# Reading a nanobody interface on Metallosphaera ubiquitin

The target is ubiquitin from Metallosphaera: MVKVVLRGPLVSIFSGNEFSVKGDNLISILSKIDKRGIIVSDGRIKPGYLILVNGMDFRLLKKEVLEDSDTVDIIPINHGG

The starting binder is a 117-residue nanobody: QVQLQESGGGLVQPGGSLRLSCAASGSISDSNYMGWYRQAPGKQREPVAISLSESNLNYAEPVKGRFTISRDNAQNKVYLQMNSLKPEDTAVYYCWLVDLEILRESWGQGTQVTVSS

Residues are numbered sequentially along each chain, not by an antibody scheme. On the target, the site spans a strand face (Arg7, Leu50, Leu52, Asp73, Ile75), a stretch from Asn54 to Leu61, a turn at Gly8 and Pro9, and the tail from Pro76 onward.

Every structure and outcome here comes from computer prediction, not from an assay. Each variant is compared with its parent, the best design so far.

## The strand face and its surroundings

Is the Y33D, I50F variant worth pursuing for predicted binding?

Result: No, it is predicted to bind far worse. In the parent, CDR1 Tyr33 hydrogen-bonds to target Arg7 and Asp73, and CDR2 Ile50 rests on target Met56. The variant has no reliable pose. Aspartate might repel Asp73, or phenylalanine might crowd Met56.

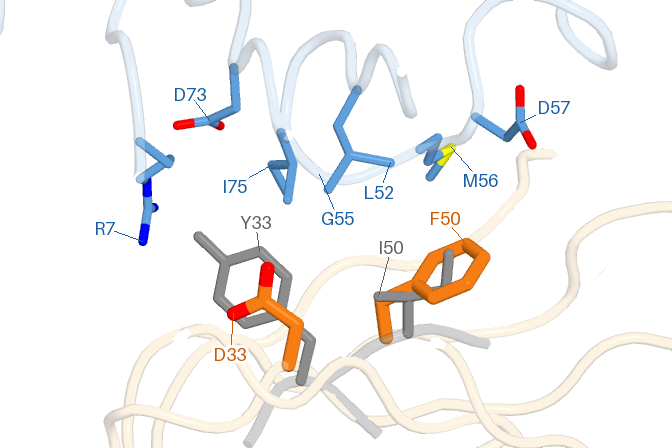
Y33D and I50F near target Arg7, Met56 and Asp73, with old side chains gray, new ones orange and target residues blue. Dashes in these pictures mark polar contacts in a single prediction; the text follows the consensus of the predictions, so the two can differ.

Do Y33W and L100V tend to improve or spoil modelled binding?

Result: They tend to spoil it. Binder Trp33 covers the strand face but loses both hydrogen bonds, while CDR3 Val100 still meets target Ile75. Two CDR2 contacts also disappear, so the larger ring may be shifting the fit.

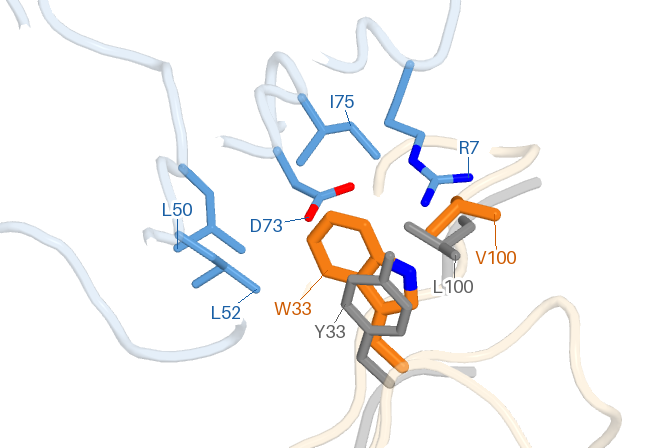
Y33W and L100V beside target Arg7, Leu50, Leu52, Asp73 and Ile75.

Would ordering I50L with R104K give a better binder, going by prediction?

Result: No, an equivalent one. Binder Leu50 keeps the contact with target Met56, and CDR3 Lys104 keeps target Asn78 while losing Gly80. Both substitutions conserve side-chain chemistry, which may explain the tolerance.

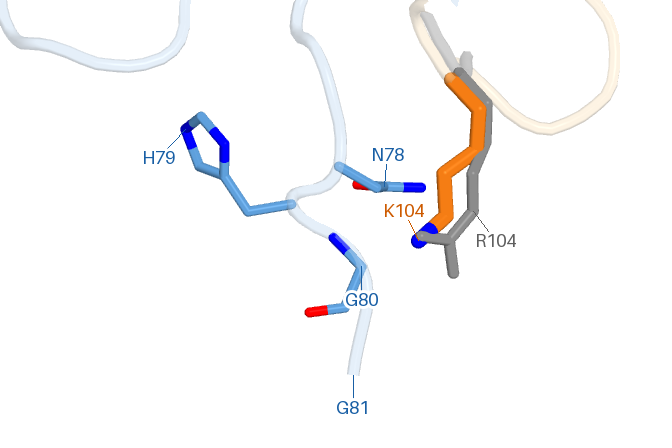
R104K beside the target tail, Asn78 to Gly81.

Judge the Y33M, I102Q variant: does predicted binding drop?

Result: No, it climbs, and this becomes the parent. Binder Met33 gives up tyrosine's hydrogen bonds but still lies against target Leu52 and Ile75. Gln102 bonds to target Asn78 through its backbone, as isoleucine did. In the framework, Tyr37 switches its bond to the backbone of target Asp57, and Gln44 gains one to the backbone of Arg59. This reseating may help, but neither substitution can be credited alone.

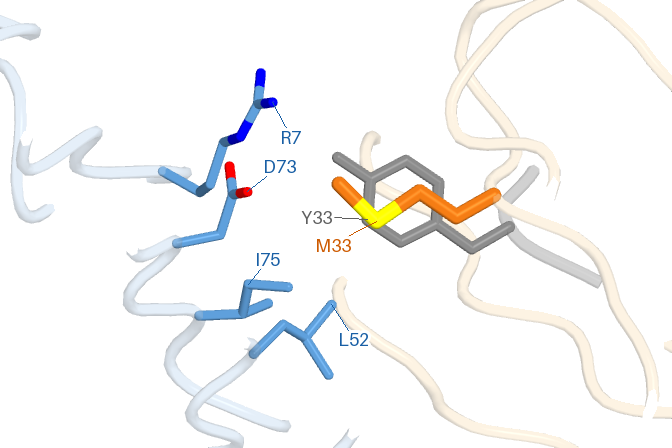
Y33M among target Arg7, Leu52, Asp73 and Ile75.

## The Asn54 loop and the tail

Is the N58S, E105K variant worth pursuing for predicted binding?

Result: Yes, it is expected to bind better and becomes the parent. CDR2 Ser58 hydrogen-bonds to the backbone of target Asn54, a residue that asparagine merely leaned on. CDR3 Glu105 sat near the like charge of target Asp57; lysine removes that repulsion while only grazing the surface. Either effect could contribute.

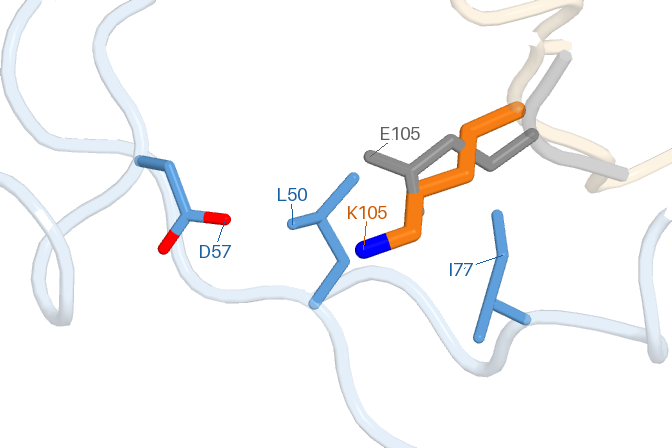
E105K near target Leu50, Asp57 and Ile77.

Do Y59W and L103R tend to improve or spoil modelled binding?

Result: They tend to spoil it. CDR3 Leu103 sits against target Gly8 and pairs backbones with Asn78. Arginine keeps the pairing, trades Gly8 for Pro9, Ile75 and Pro76, and bonds to the Pro76 backbone. CDR2 position 59 only brushes target Met56 with either ring. These contacts leave the decline unexplained.

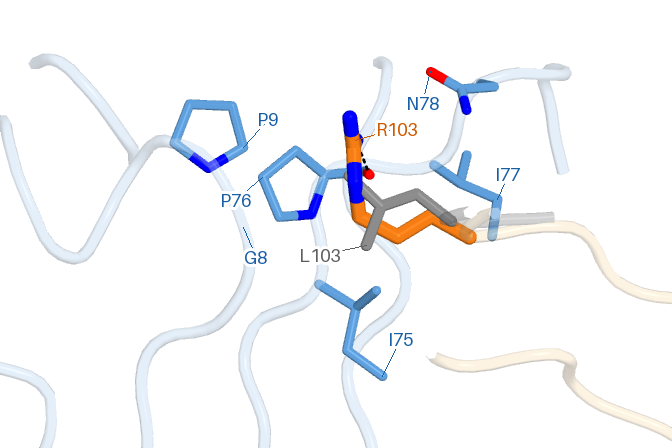
L103R between target Gly8, Pro9 and the stretch from Ile75 to Asn78.

Would ordering S58A with L100M give a better binder, going by prediction?

Result: No, a far worse one. Binder Ala58 has no hydroxyl to bond with target Asn54, and Ile50 loses target Met56. Since Met100 keeps leucine's contacts with target Arg7 and Ile75, the missing bond is a plausible, though untested, cause.

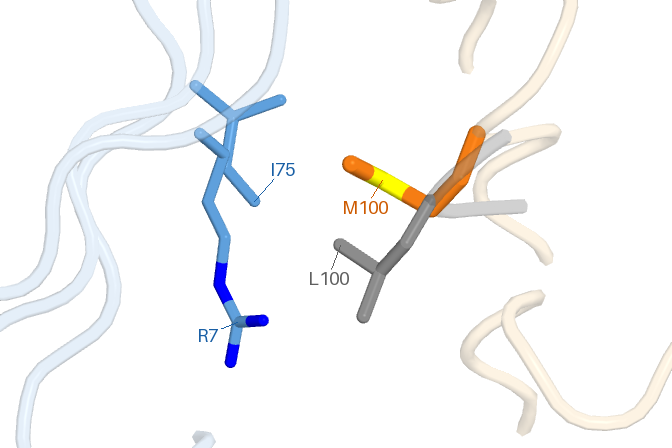
L100M against target Arg7 and Ile75.

Judge the Y59F, L103E variant: does predicted binding drop?

Result: Yes, steeply. Binder Glu103 touches target Pro76 but loses Gly8 and the Asn78 backbone pairing, and Leu100 leaves target Arg7. Phe59 stays marginal. A charge may be poorly suited to the largely nonpolar spot that leucine occupied.

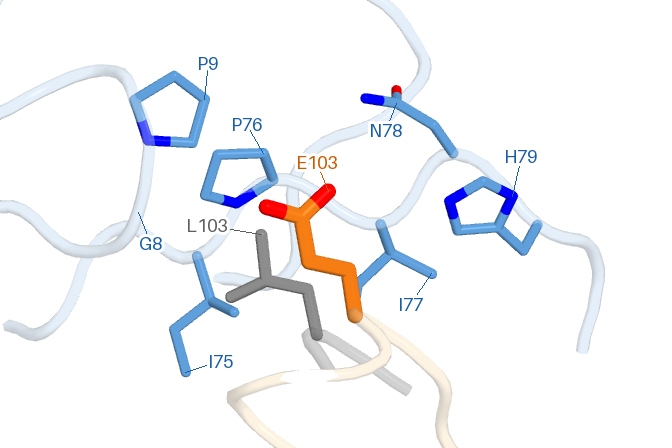
L103E near target Gly8, Pro76 and Asn78.

Is the Y59L, L103I variant worth pursuing for predicted binding?

Result: No, it is predicted to bind far worse. No dependable pose emerges, so contacts cannot explain why. Isoleucine keeps leucine's greasy character, suggesting that shape matters at binder position 103, unless losing the ring at 59 is responsible.

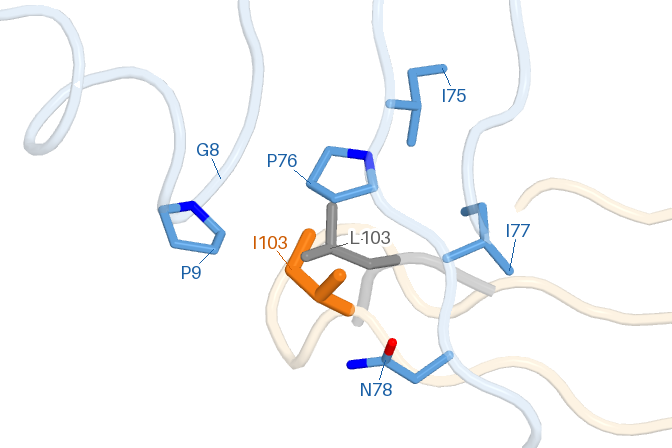
L103I with target Gly8, Pro9 and Asn78.

Do I50V and L103Y tend to improve or spoil modelled binding?

Result: They tend to spoil it. Binder Tyr103 retains both of leucine's contacts and adds a bond to the target Gly8 backbone. The shorter Val50 still reaches target Gly55 but not Met56, a loss that may outweigh the new bond.

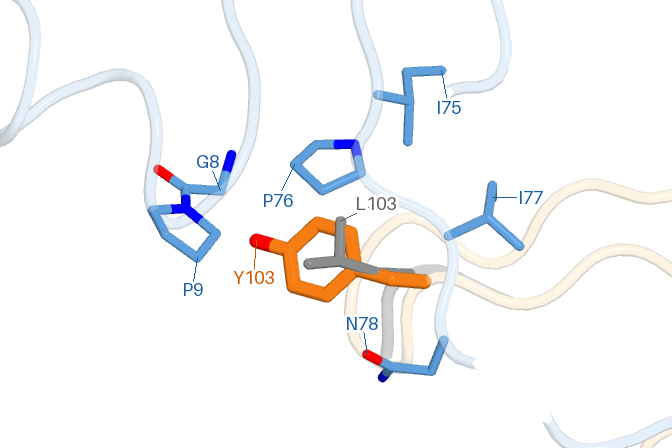
L103Y beside target Gly8, Pro9 and Asn78.

Would ordering S58D with V98P give a better binder, going by prediction?

Result: No, a far worse one, with no trustworthy pose. The parent's Ser58 bonds to target Asn54, and its CDR3 Val98 rests on target Leu50. Aspartate lacks serine's hydrogen-bond donor, and proline restricts the backbone; either could upset the fit.

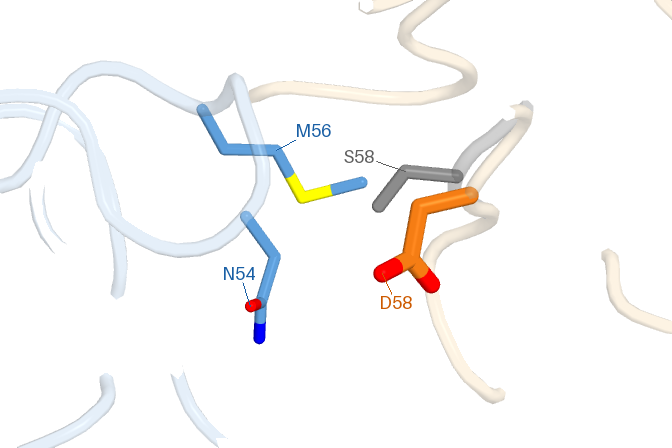
S58D near target Asn54 and Met56, with the variant laid onto the parent's pose.

Judge the L100V, L103V variant: does predicted binding drop?

Result: Yes, sharply. Binder Val100 barely reaches target Arg7 and Ile75. Val103 keeps the Asn78 pairing but exchanges Gly8 for Pro9 and more of the target's tail, and framework Tyr37 loses its bond to target Asp57. The shorter side chains may force the nanobody to sit differently.

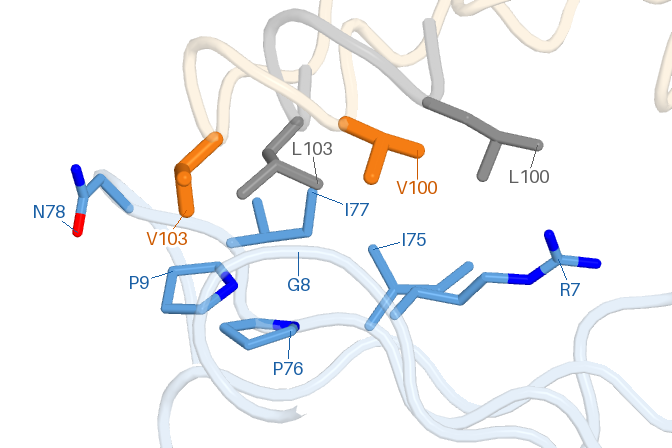
L100V and L103V near target Arg7, Gly8, Ile75 and Asn78.

## CDR1, CDR2 and the edge of CDR3

Is the M33Y, R104N variant worth pursuing for predicted binding?

Result: Yes, it is expected to bind better and becomes the parent. Binder Met33 was touching only target Leu52; tyrosine adds Gly55 and restores the hydrogen bonds to Arg7 and Asp73. Asn104 gives up arginine's bond to the target His79 backbone and hardly touches the surface. Tyrosine looks the likelier contributor, though it is not tested alone.

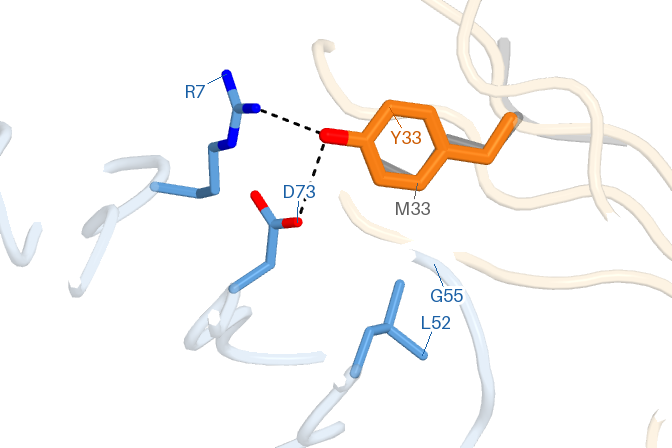
M33Y among target Arg7, Leu52, Gly55 and Asp73.

Do L52H and Y59N tend to improve or spoil modelled binding?

Result: They tend to spoil it. Binder Leu52 lies against target Asn54 and Gly55. Histidine keeps Gly55 and bonds to the Asn54 backbone, but binder Ser58 loses its own bond there, suggesting that the two compete. Binder Asn59 remains peripheral.

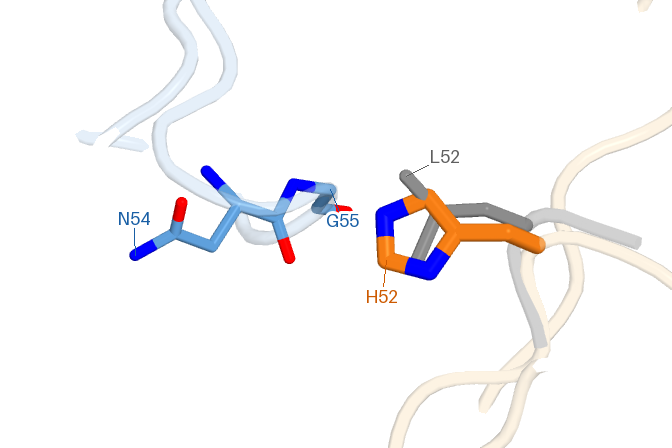
L52H beside target Asn54 and Gly55.

Would ordering S31D with N32Y give a better binder, going by prediction?

Result: No, an equivalent one. Neither CDR1 position has a lasting contact in the parent. Afterward, Asp31 only skims target Arg7 and Tyr32 still makes none, so both probably lie too far out to matter.

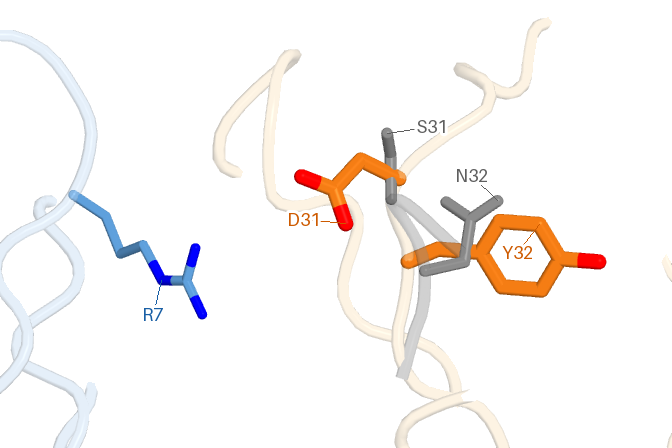
S31D and N32Y with target Arg7.

Judge the I50L, K105M variant: does predicted binding drop?

Result: Yes, by a wide margin. Binder Leu50 keeps target Gly55 and Met56, but Met105 no longer approaches target Asp57, and binder Tyr37 loses that residue too. Because I50L was tolerated alongside R104K, suspicion falls on the lost positive charge, although that earlier variant had a different parent.

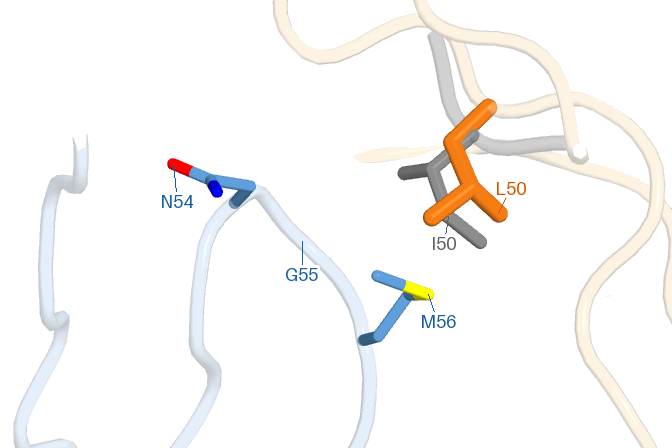
I50L against target Asn54, Gly55 and Met56.

## The whole interface

The best design is the M33Y, R104N variant: QVQLQESGGGLVQPGGSLRLSCAASGSISDSNYMGWYRQAPGKQREPVAISLSESNLSYAEPVKGRFTISRDNAQNKVYLQMNSLKPEDTAVYYCWLVDLEQLNKSWGQGTQVTVSS

It differs from the start by N58S, I102Q, R104N and E105K, with Tyr33 restored. It is predicted to bind far better than the starting nanobody, with a confidently modelled interface.

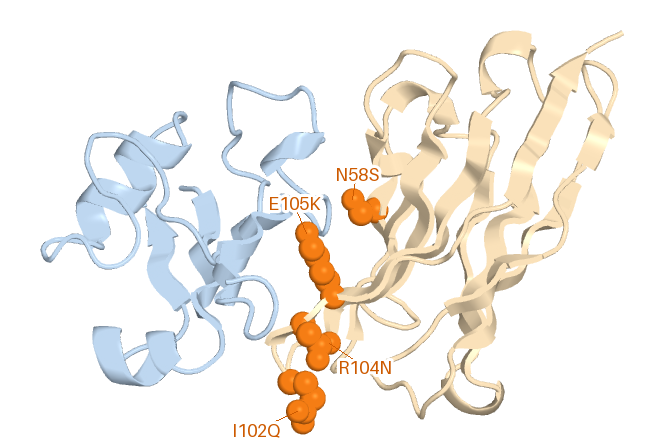
The final complex, with the target pale blue, the binder pale orange and side chains that differ from the start as orange spheres.

Because substitutions came in pairs, preferences at single positions are inferences. On the target's strand face, the predictions favor binder Tyr33, whose ring covers Leu52 while its hydroxyl can bond to Arg7 and Asp73, although methionine is workable. They also favor nonpolar Trp96, Val98 and Leu100 over target Leu52, Leu50 and Ile75.

Along target Asn54 to Leu61, they favor a small hydrogen-bond donor at binder 58, aliphatic side chains at 50 and 52, and lysine at 105 near target Asp57. Framework Tyr37, Gln44, Pro47 and Trp107 complete this side. At the tail, they favor backbone bonds from binder 102 and 103 to target Asn78, with leucine at 103. Binder positions 31, 32 and 104 appear more forgiving.

The predictions argue against acidic residues at binder 33, 58, 103 and 105, and against shortening Ile50 or Leu100. Every variant replacing Leu103 or Tyr59 also fares worse, even some that add hydrogen bonds, so extra contacts alone are a poor guide to this target.